The target is a cytoplasmic protein from Companilactobacillus.

Target sequence: MKGSDGMRGYKNSEELIDQIKESYHKFIDEYQGITDGVADERIDQVEKTPREMLSYQVGWINMILSWEKMEESGEEITTPTPGYKWDQMRELYHDFNVKYGANGLDNEEEELKKVVKELIAWIDHMSSDELFKPGERKWATTKAMWPVAKWIRINAISPFTNYSRQVRKWKNYNLRQRA

Starting nanobody (numbered sequentially, not by an antibody scheme): EVQLVESGGGLVQPGGSLRLSCAASGRSISGFGMAWYRQAPGKGRELVAGINISGSTEYADSVKGRFTISRDNAKNTLYLQMNSLRPEDTAVYYCAAIEAFGGDLFSGDEEDFDYWGQGTLVTVSS

Folding the sequences together gives this model.
Amino acid sequence: MKGSDGMRGYKNSEELIDQIKESYHKFIDEYQGITDGVADERIDQVEKTPREMLSYQVGWINMILSWEKMEESGEEITTPTPGYKWDQMRELYHDFNVKYGANGLDNEEEELKKVVKELIAWIDHMSSDELFKPGERKWATTKAMWPVAKWIRINAISPFTNYSRQVRKWKNYNLRQRA
Amino acid sequence: EVQLVESGGGLVQPGGSLRLSCAASGRSISGFGMAWYRQAPGKGRELVAGINISGSTEYADSVKGRFTISRDNAKNTLYLQMNSLRPEDTAVYYCAAIEAFGGDLFSGDEEDFDYWGQGTLVTVSS
């Protein structure tokens, strides 16, 4: 049985796609009952607001997809993005929230759905070597020799899982009081 | 490119305390998300506690309130303070590190960690 030897993660593209779908759905289902009017409320127990967590994921998935487009076109890529260095990620995440949160929570949820579909379509067309072999993309190559699949797990899958728990905690402290 | 060496394991009675250390060399731990994992005999490896580059922490439910993860960037060392130890805490404890792209997030997935120590055995027995 392909991809079912008991190890998690990125054994093949089908498993990676299944993990994206599962984690995305867990995350976005937690937004049921969160209105735009409360999406910026901050509580001490959760570092980001619901809008910030959405914007984080939209921004990261767009950034990965943009790196791929630029490399395919032969353009020079500056990671994480022009104007930012890796030690300035807090500033970049703030800019994600401003940019992607500007048109309301419903629009942002729809934008996330759109970029998740685009990510899945992209992964579905990649070979196993392109996803899982280090060195297959200039934008993905790190000192730790990360394959493309690891960038996807760390920045597209794991945050969905983590933030689904944090949104639930946020709701327990913030919204449950009103029911 | 970073080496992790755990220490501080041993035999302790139920209700006792131990402090585990993970000394890093080669690179500063300030550039990594860090975690403690444990593996009991015949079981899979499980997350115990994690700390991201920003200092935000997460704990397994089974250890919340009893264990504290911390790091000392000046000593390049990760710690796990374990209090109120129970027999079910018996395991080999591993230190792990992941490159901190993204900075603010902790990954709890074992397969995502780039570097691992050799482990230190903790036995809780009367």
């Amino acid at each position: 049985m392909k991809g079912s030897d008991g190890m998690r993660g990125y054994k093949n593209s089908e498993e990676l796609i299944d993990q994206i779908k599962e984690s995305y759905h867990k995350f976005i289902d937690e937004y049921q009952g969160i209105t735009d009017g409360v999406a910026d409320e901050r509580i001490d127990q959760v570092e980001k607001t619901p809008r910030e967590m959405l914007s984080y994921q939209v921004g990261w998935i767009n950034m990965i997809l943009s790196w791929e487009k630029m490399e395919e076109s032969g353009e020079e890529i500056t990671t994480p993005t022009p104007g930012y260095k890796w030690d300035q990620m807090r500033e970049l995440y703030h800019d994600f929230n401003v940019k992607y949160g500007a048109n309301g929570l419903d629009n942002e949820e729809e934008e996330l759905k759109k970029v998740v579909k685009e990510l899945i379509a992209w992964i579905d067309h990649m070979s196993s070597d392109e996803l899982f072999k280090p060195g297959e993309r200039k934008w993905a190559t790190t000192k730790a020799m990360w394959p493309v699949a690891k960038w996807i797990r760390i920045n597209a899958i794991s945050p969905f899982t983590n933030y689904s728990r944090q949104v639930r905690k946020w709701k327990n402290y913030n919204l449950r009081q009103r029911a | 490119e970073v080496q992790l060496v755990e220490s501080g394991g041993g035999l302790v009675q139920p209700g006792g305390s131990l402090r585990l250390s993970c000394a890093a060399s080669g690179r500063s731990i300030s550039g990594f998300g860090m975690a403690w994992y444990r593996q009991a005999p015949g079981k899979g490896r499980e997350l115990v506690a994690g700390i991201n580059i920003s200092g935000s922490t997460e704990y397994a439910d089974s250890v919340k309130g009893r264990f504290t993860i911390s790091r000392d960037n000046a000593k390049n060392t990760l710690y796990l303070q374990m209090n109120s130890l129970r027999p079910e805490d018996t395991a080999v404890y591993y230190c792990a590190a992941i490159e901190a792209f993204g900075g603010d997030l902790f990954s709890g997935d074992e397969e995502d960690f780039d570097y691992w120590g050799q482990g230190t055995l903790v036995t809780v027995s009367s």

Every structure and binding outcome described here is a computational prediction rather than a measurement.

## Trial 1: D109->F

Predicted affinity following D109->F in CDR3 turns out about the same as for the starting design, the initial reference. The aspartate forms a salt bridge with target R153, whereas phenylalanine lies against target R8 and R153. Aromatic contact with the arginines may offset the lost charge pair. The reference stays as it is.

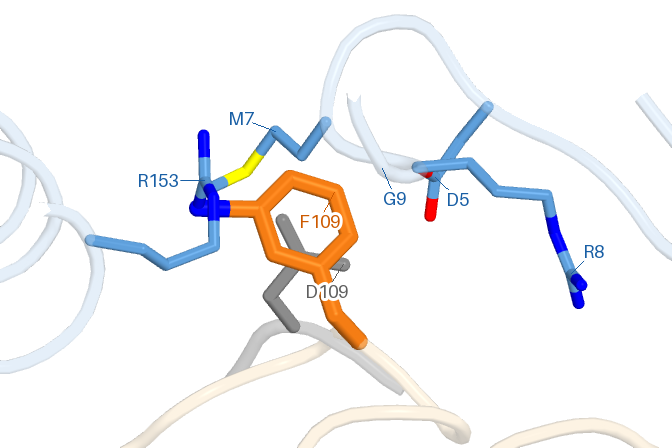
D109->F with target D5, M7, R8, G9 and R153, showing the old side chain in gray, the new one in orange and target residues in blue. Only one of the repeated predictions is pictured each time, with dashes for its possible hydrogen bonds; the discussion ignores those that don't recur across predictions.

## Trial 2: D109->N

D109->N has essentially no effect on modelled binding. The neutral amide gives up the salt bridge with target R153 and only grazes target Y10. Together with the phenylalanine result, this suggests that the starting pose depends little on a charge here. D109 is retained.

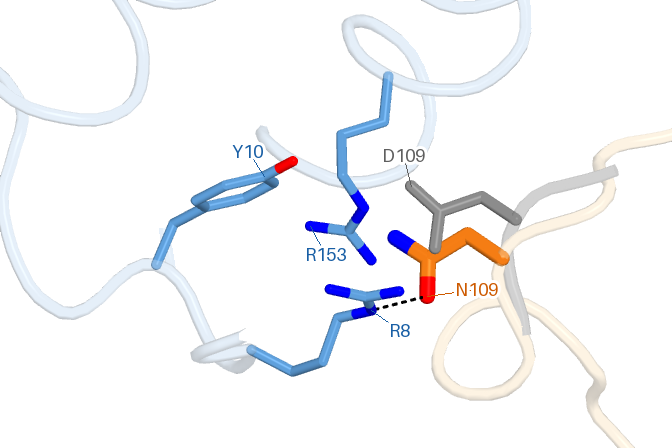
D109->N with target R8, Y10 and R153.

## Trial 3: F101->I

For predicted binding, F101->I in CDR3 is largely inconsequential. Phenylalanine rests against target W86, T142, W146 and W151, and isoleucine keeps all of these except W86. A smaller hydrophobic side chain appears sufficient in this pose. The replacement is not carried forward.

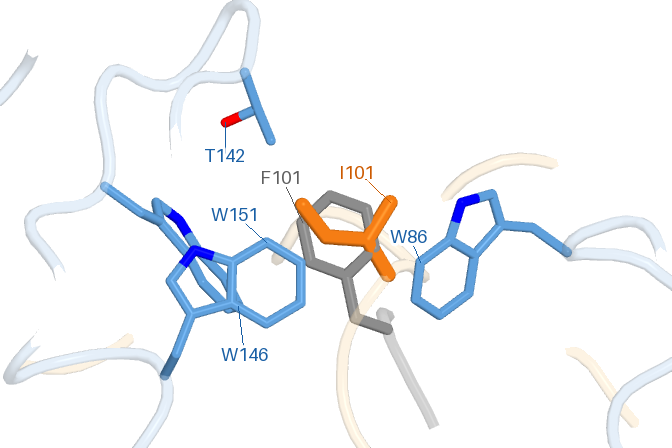
F101->I with target W86, T142, W146 and W151.

## Trial 4: E99->Y

The sequence containing E99->Y in CDR3 is predicted to bind about as tightly as the reference. Glutamate only brushes target A144 and W146, while tyrosine sits more firmly against A144. Binder R27 also comes near the similarly charged target K143, which may cancel any benefit. E99 stays.

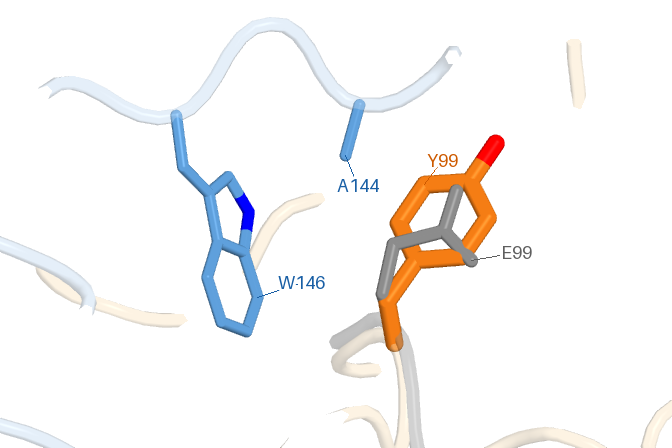
E99->Y with target A144 and W146.

## Trial 5: S56->K

Computed affinity following S56->K in CDR2 is roughly unchanged. Serine hydrogen-bonds to target E47. Lysine could in principle pair with that carboxylate, but it makes only marginal contact, so the opposite charge yields no salt bridge. The reference keeps serine.

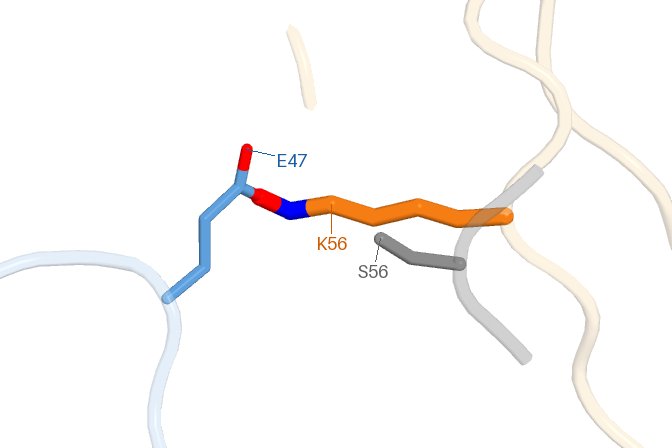
S56->K with target E47.

## Trial 6: F106->N

F106->N in CDR3 has no appreciable effect on the predicted interaction. Both residues merely skim target N162, so the ring appears to contribute little in this pose. Binder D109 and D112 settle more closely against target R153, without evident benefit. The replacement is set aside.

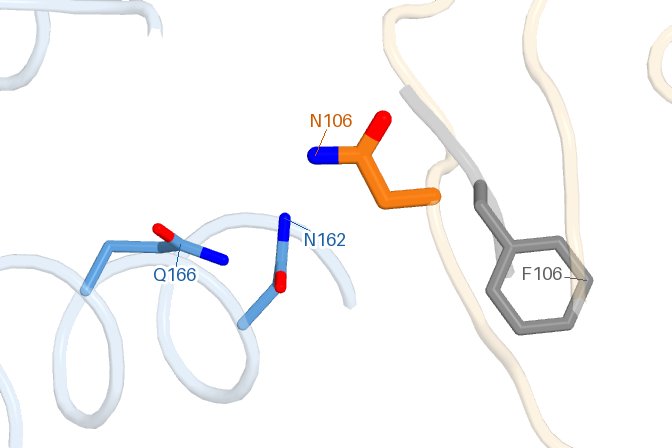
F106->N with target N162 and Q166.

## Trial 7: G108->L

For modelled binding, G108->L in CDR3 is beneficial. Glycine has no persistent target contact, whereas leucine lies against target I154, and the binder shifts its pose. Binder I53 now meets target W86, and binder R27 meets target K143 despite their like charges. Binder S56 loses its hydrogen bond to target E47, and binder F101 leaves target W86.

Covering an isoleucine with another aliphatic side chain is a plausible source of the gain, and replacing a flexible glycine may also steady the loop. Neither effect can be separated from the change in pose. This variant becomes the reference.

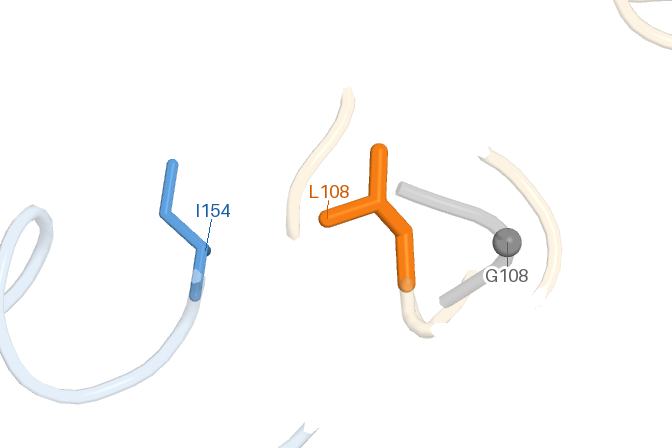
G108->L with target I154, the old binder superimposed on the new pose.

## Trial 8: E58->H

The sequence containing E58->H in CDR2 is predicted to bind more loosely than the new reference. Glutamate sits close to target E47, and histidine removes that like-charge pairing while making little contact itself. Binder S56 regains its hydrogen bond to target E47 but loses the one to target R90. Hydrogen bonds from binder S54 and E99 to the target backbone, at D87 and K143 respectively, also disappear. These losses may outweigh any relief of repulsion, and E58 is retained.

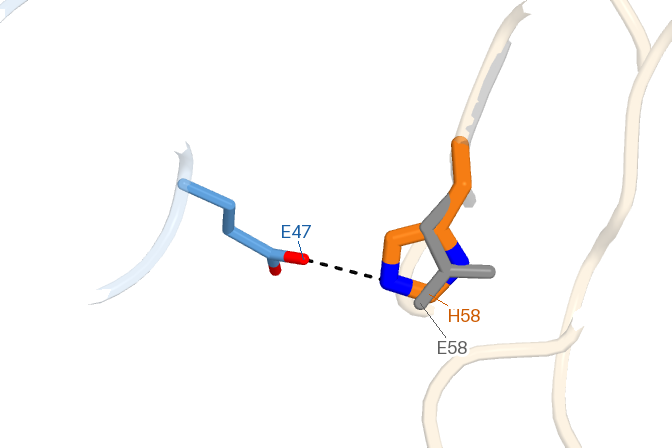
E58->H with target E47.

## Trial 9: G31->D

Predicted affinity following G31->D in CDR1 turns out higher. Neither residue makes a lasting contact with the target, so direct interactions do not explain the result. Elsewhere, binder K64 gains a hydrogen bond to the backbone of target D44, and binder E99 and D104 close up against target T142 and K48, respectively. Binder I53 leaves target W86, and binder S54 loses its hydrogen bonds to the backbone of target D87 and M89. An indirect effect on loop shape or electrostatics is possible. D31 joins L108 in the reference.

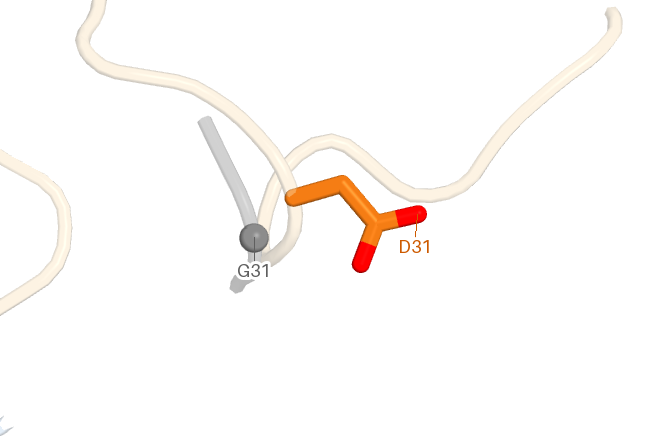
G31->D, with no target residue near enough to be drawn.

## Trial 10: D109->L

D109->L is strongly unfavorable for predicted binding. In the current reference, the aspartate hydrogen-bonds to target N162, which a leucine side chain cannot do. Leucine rests against target S158 instead. The backbone of binder F106 picks up a bond to target N162, but binder E111 loses its salt bridge with target R153 and binder E99 leaves target T142.

Phenylalanine and asparagine are tolerated here in the starting design, where D109 has a different partner. The position may have become more demanding in the shifted pose, although an effect specific to leucine cannot be excluded. D109 stays.

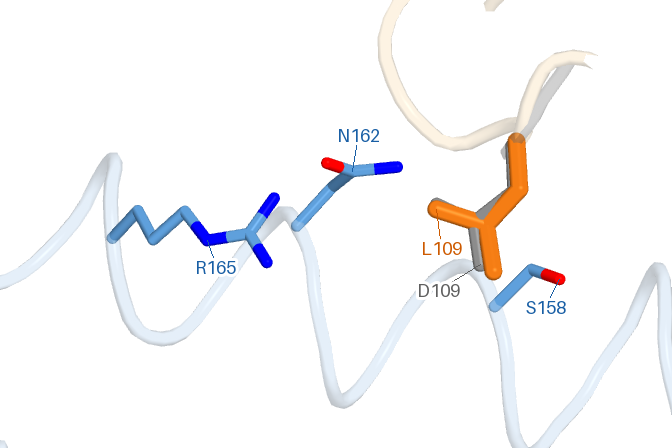
D109->L with target S158, N162 and R165.

## Trial 11: D112->S

For computed binding, D112->S in CDR3 is very harmful. Aspartate forms a salt bridge with target R153, hydrogen-bonds to target S158 and lies against target I154, while its backbone bonds to target K150. Serine preserves only the backbone bond, presumably because it is too short and lacks the charge. Contacts of binder K64, D104 and F106 with target D44, Y56 and Q166, respectively, are also lost. The reference is kept.

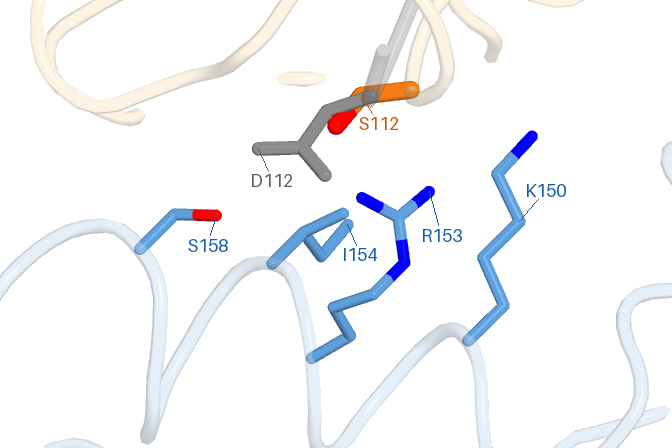
D112->S with target K150, R153, I154 and S158.

## Trial 12: S107->T

The sequence containing S107->T in CDR3 is expected to bind far more loosely. Serine fits against target P159 and Y163, with its backbone hydrogen-bonded to target N162. Threonine retains only the P159 contact. Binder E99 also lets go of target K143, and the backbone of binder D104 loses its bond to target Y56. The extra methyl group probably crowds a tight site or alters the local backbone, disturbing other parts of the loop. S107 is retained.

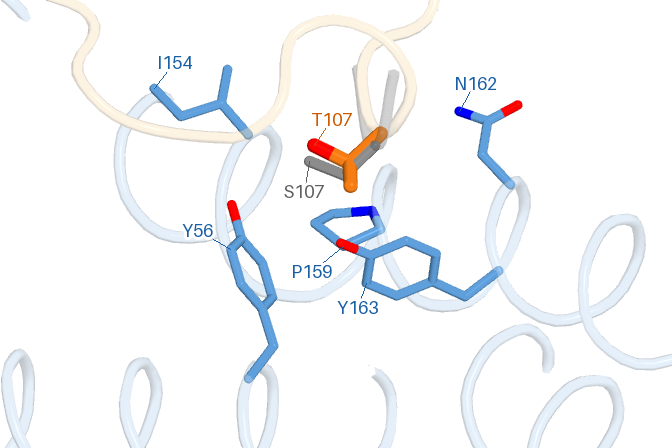
S107->T with target Y56, I154, P159, N162 and Y163.

## Trial 13: D112->E

Modelled affinity following D112->E turns out much lower. Glutamate maintains the contacts with target K150, R153 and I154, including the salt bridge, but loses the hydrogen bond to target S158. Nearby, binder L108 and D109 lose their hydrogen bonds to target N162, as does binder F106 to target Q166.

Charge alone therefore seems insufficient. With both serine and glutamate strongly disfavored, the site appears to need a carboxylate at the particular reach of aspartate. D112 stays.

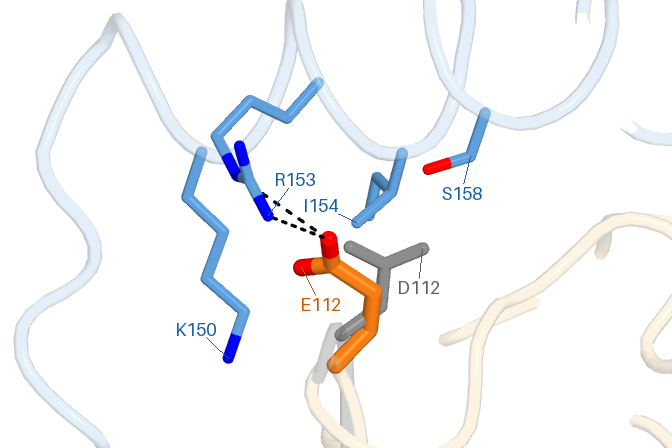
D112->E with target K150, R153, I154 and S158.

## Trial 14: D104->Y

D104->Y in CDR3 is unfavorable for the predicted interaction. Aspartate nestles among target K48, Y56 and Y163, forming a salt bridge with K48, a hydrogen bond to Y163 and a backbone hydrogen bond to Y56. Tyrosine exchanges this network for contact with target N162, and the pose shifts. Binder A100 reaches target W86, but binder E58, K64 and E99 lose contacts with target E47, D44 and T142, respectively. The ring apparently cannot stand in for the carboxylate, and the reference is unchanged.

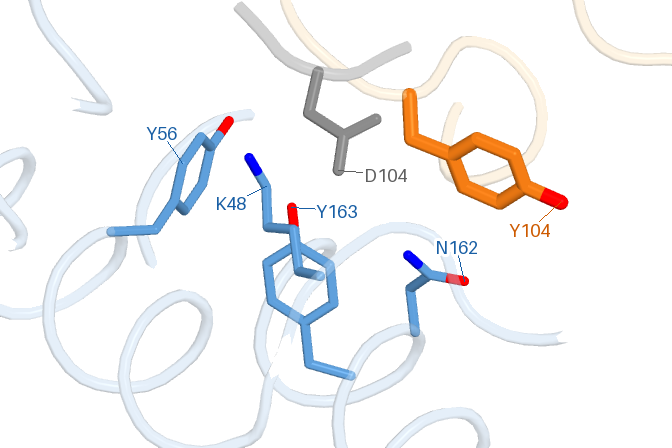
D104->Y with target K48, Y56, N162 and Y163.

## Trial 15: D104->N

For predicted binding, D104->N is harmful. Asparagine is nearly the size of aspartate, yet it too loses the network with target K48, Y56 and Y163, making only glancing contact with target E47 and N162. Changes elsewhere resemble those with tyrosine, although binder E99 gains a hydrogen bond to target T142. Since both neutral replacements fare worse, the missing charge is a likelier cause than bulk. D104 is retained.

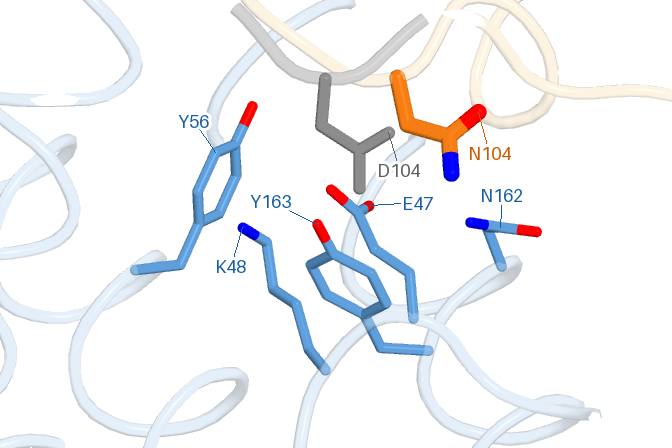
D104->N with target E47, K48, Y56, N162 and Y163.

## Final design and target preferences

The best design in the series carries G31->D + G108->L. It is predicted to bind far better than the starting design, and its interface is modelled with confidence.

Final sequence: EVQLVESGGGLVQPGGSLRLSCAASGRSISDFGMAWYRQAPGKGRELVAGINISGSTEYADSVKGRFTISRDNAKNTLYLQMNSLRPEDTAVYYCAAIEAFGGDLFSLDEEDFDYWGQGTLVTVSS

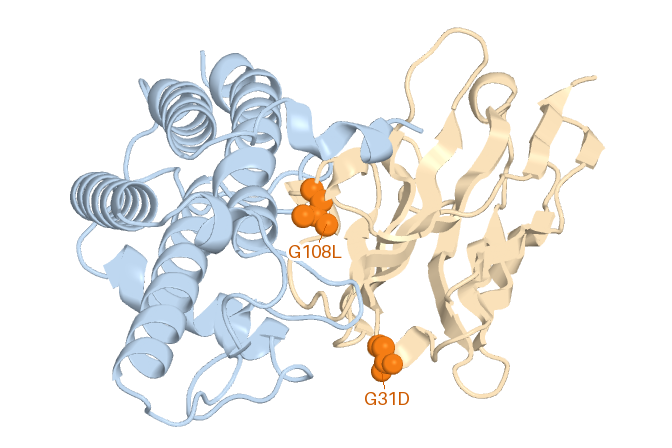
The final complex, with the target in pale blue, the binder in pale orange and the side chains from G31->D + G108->L as orange spheres.

The predictions favor a binder whose CDR3 follows the target's helical surface from K150 to Q166. They prefer aspartate at binder position 104, facing target K48 and Y163, and at position 112, facing target R153 and S158. Between these, they favor a small serine at 107 against target P159 and Y163, a hydrophobic leucine at 108 on target I154 and, in the final pose, a hydrogen-bonding aspartate at 109 beside target N162. Binder I98, E99 and D114 extend the interface around target W146, although they are not varied in that pose. Outside CDR3, aspartate is preferred to glycine at 31 and glutamate to histidine at 58, apparently for indirect reasons.

The predictions disfavor removing the charge at binder position 104, shortening or lengthening the side chain at 112, adding a branch at 107, and placing leucine at 109 in the final pose. Even conservative replacements are predicted to be costly at 104, 107 and 112, where a small change comes with lost contacts elsewhere along the loop.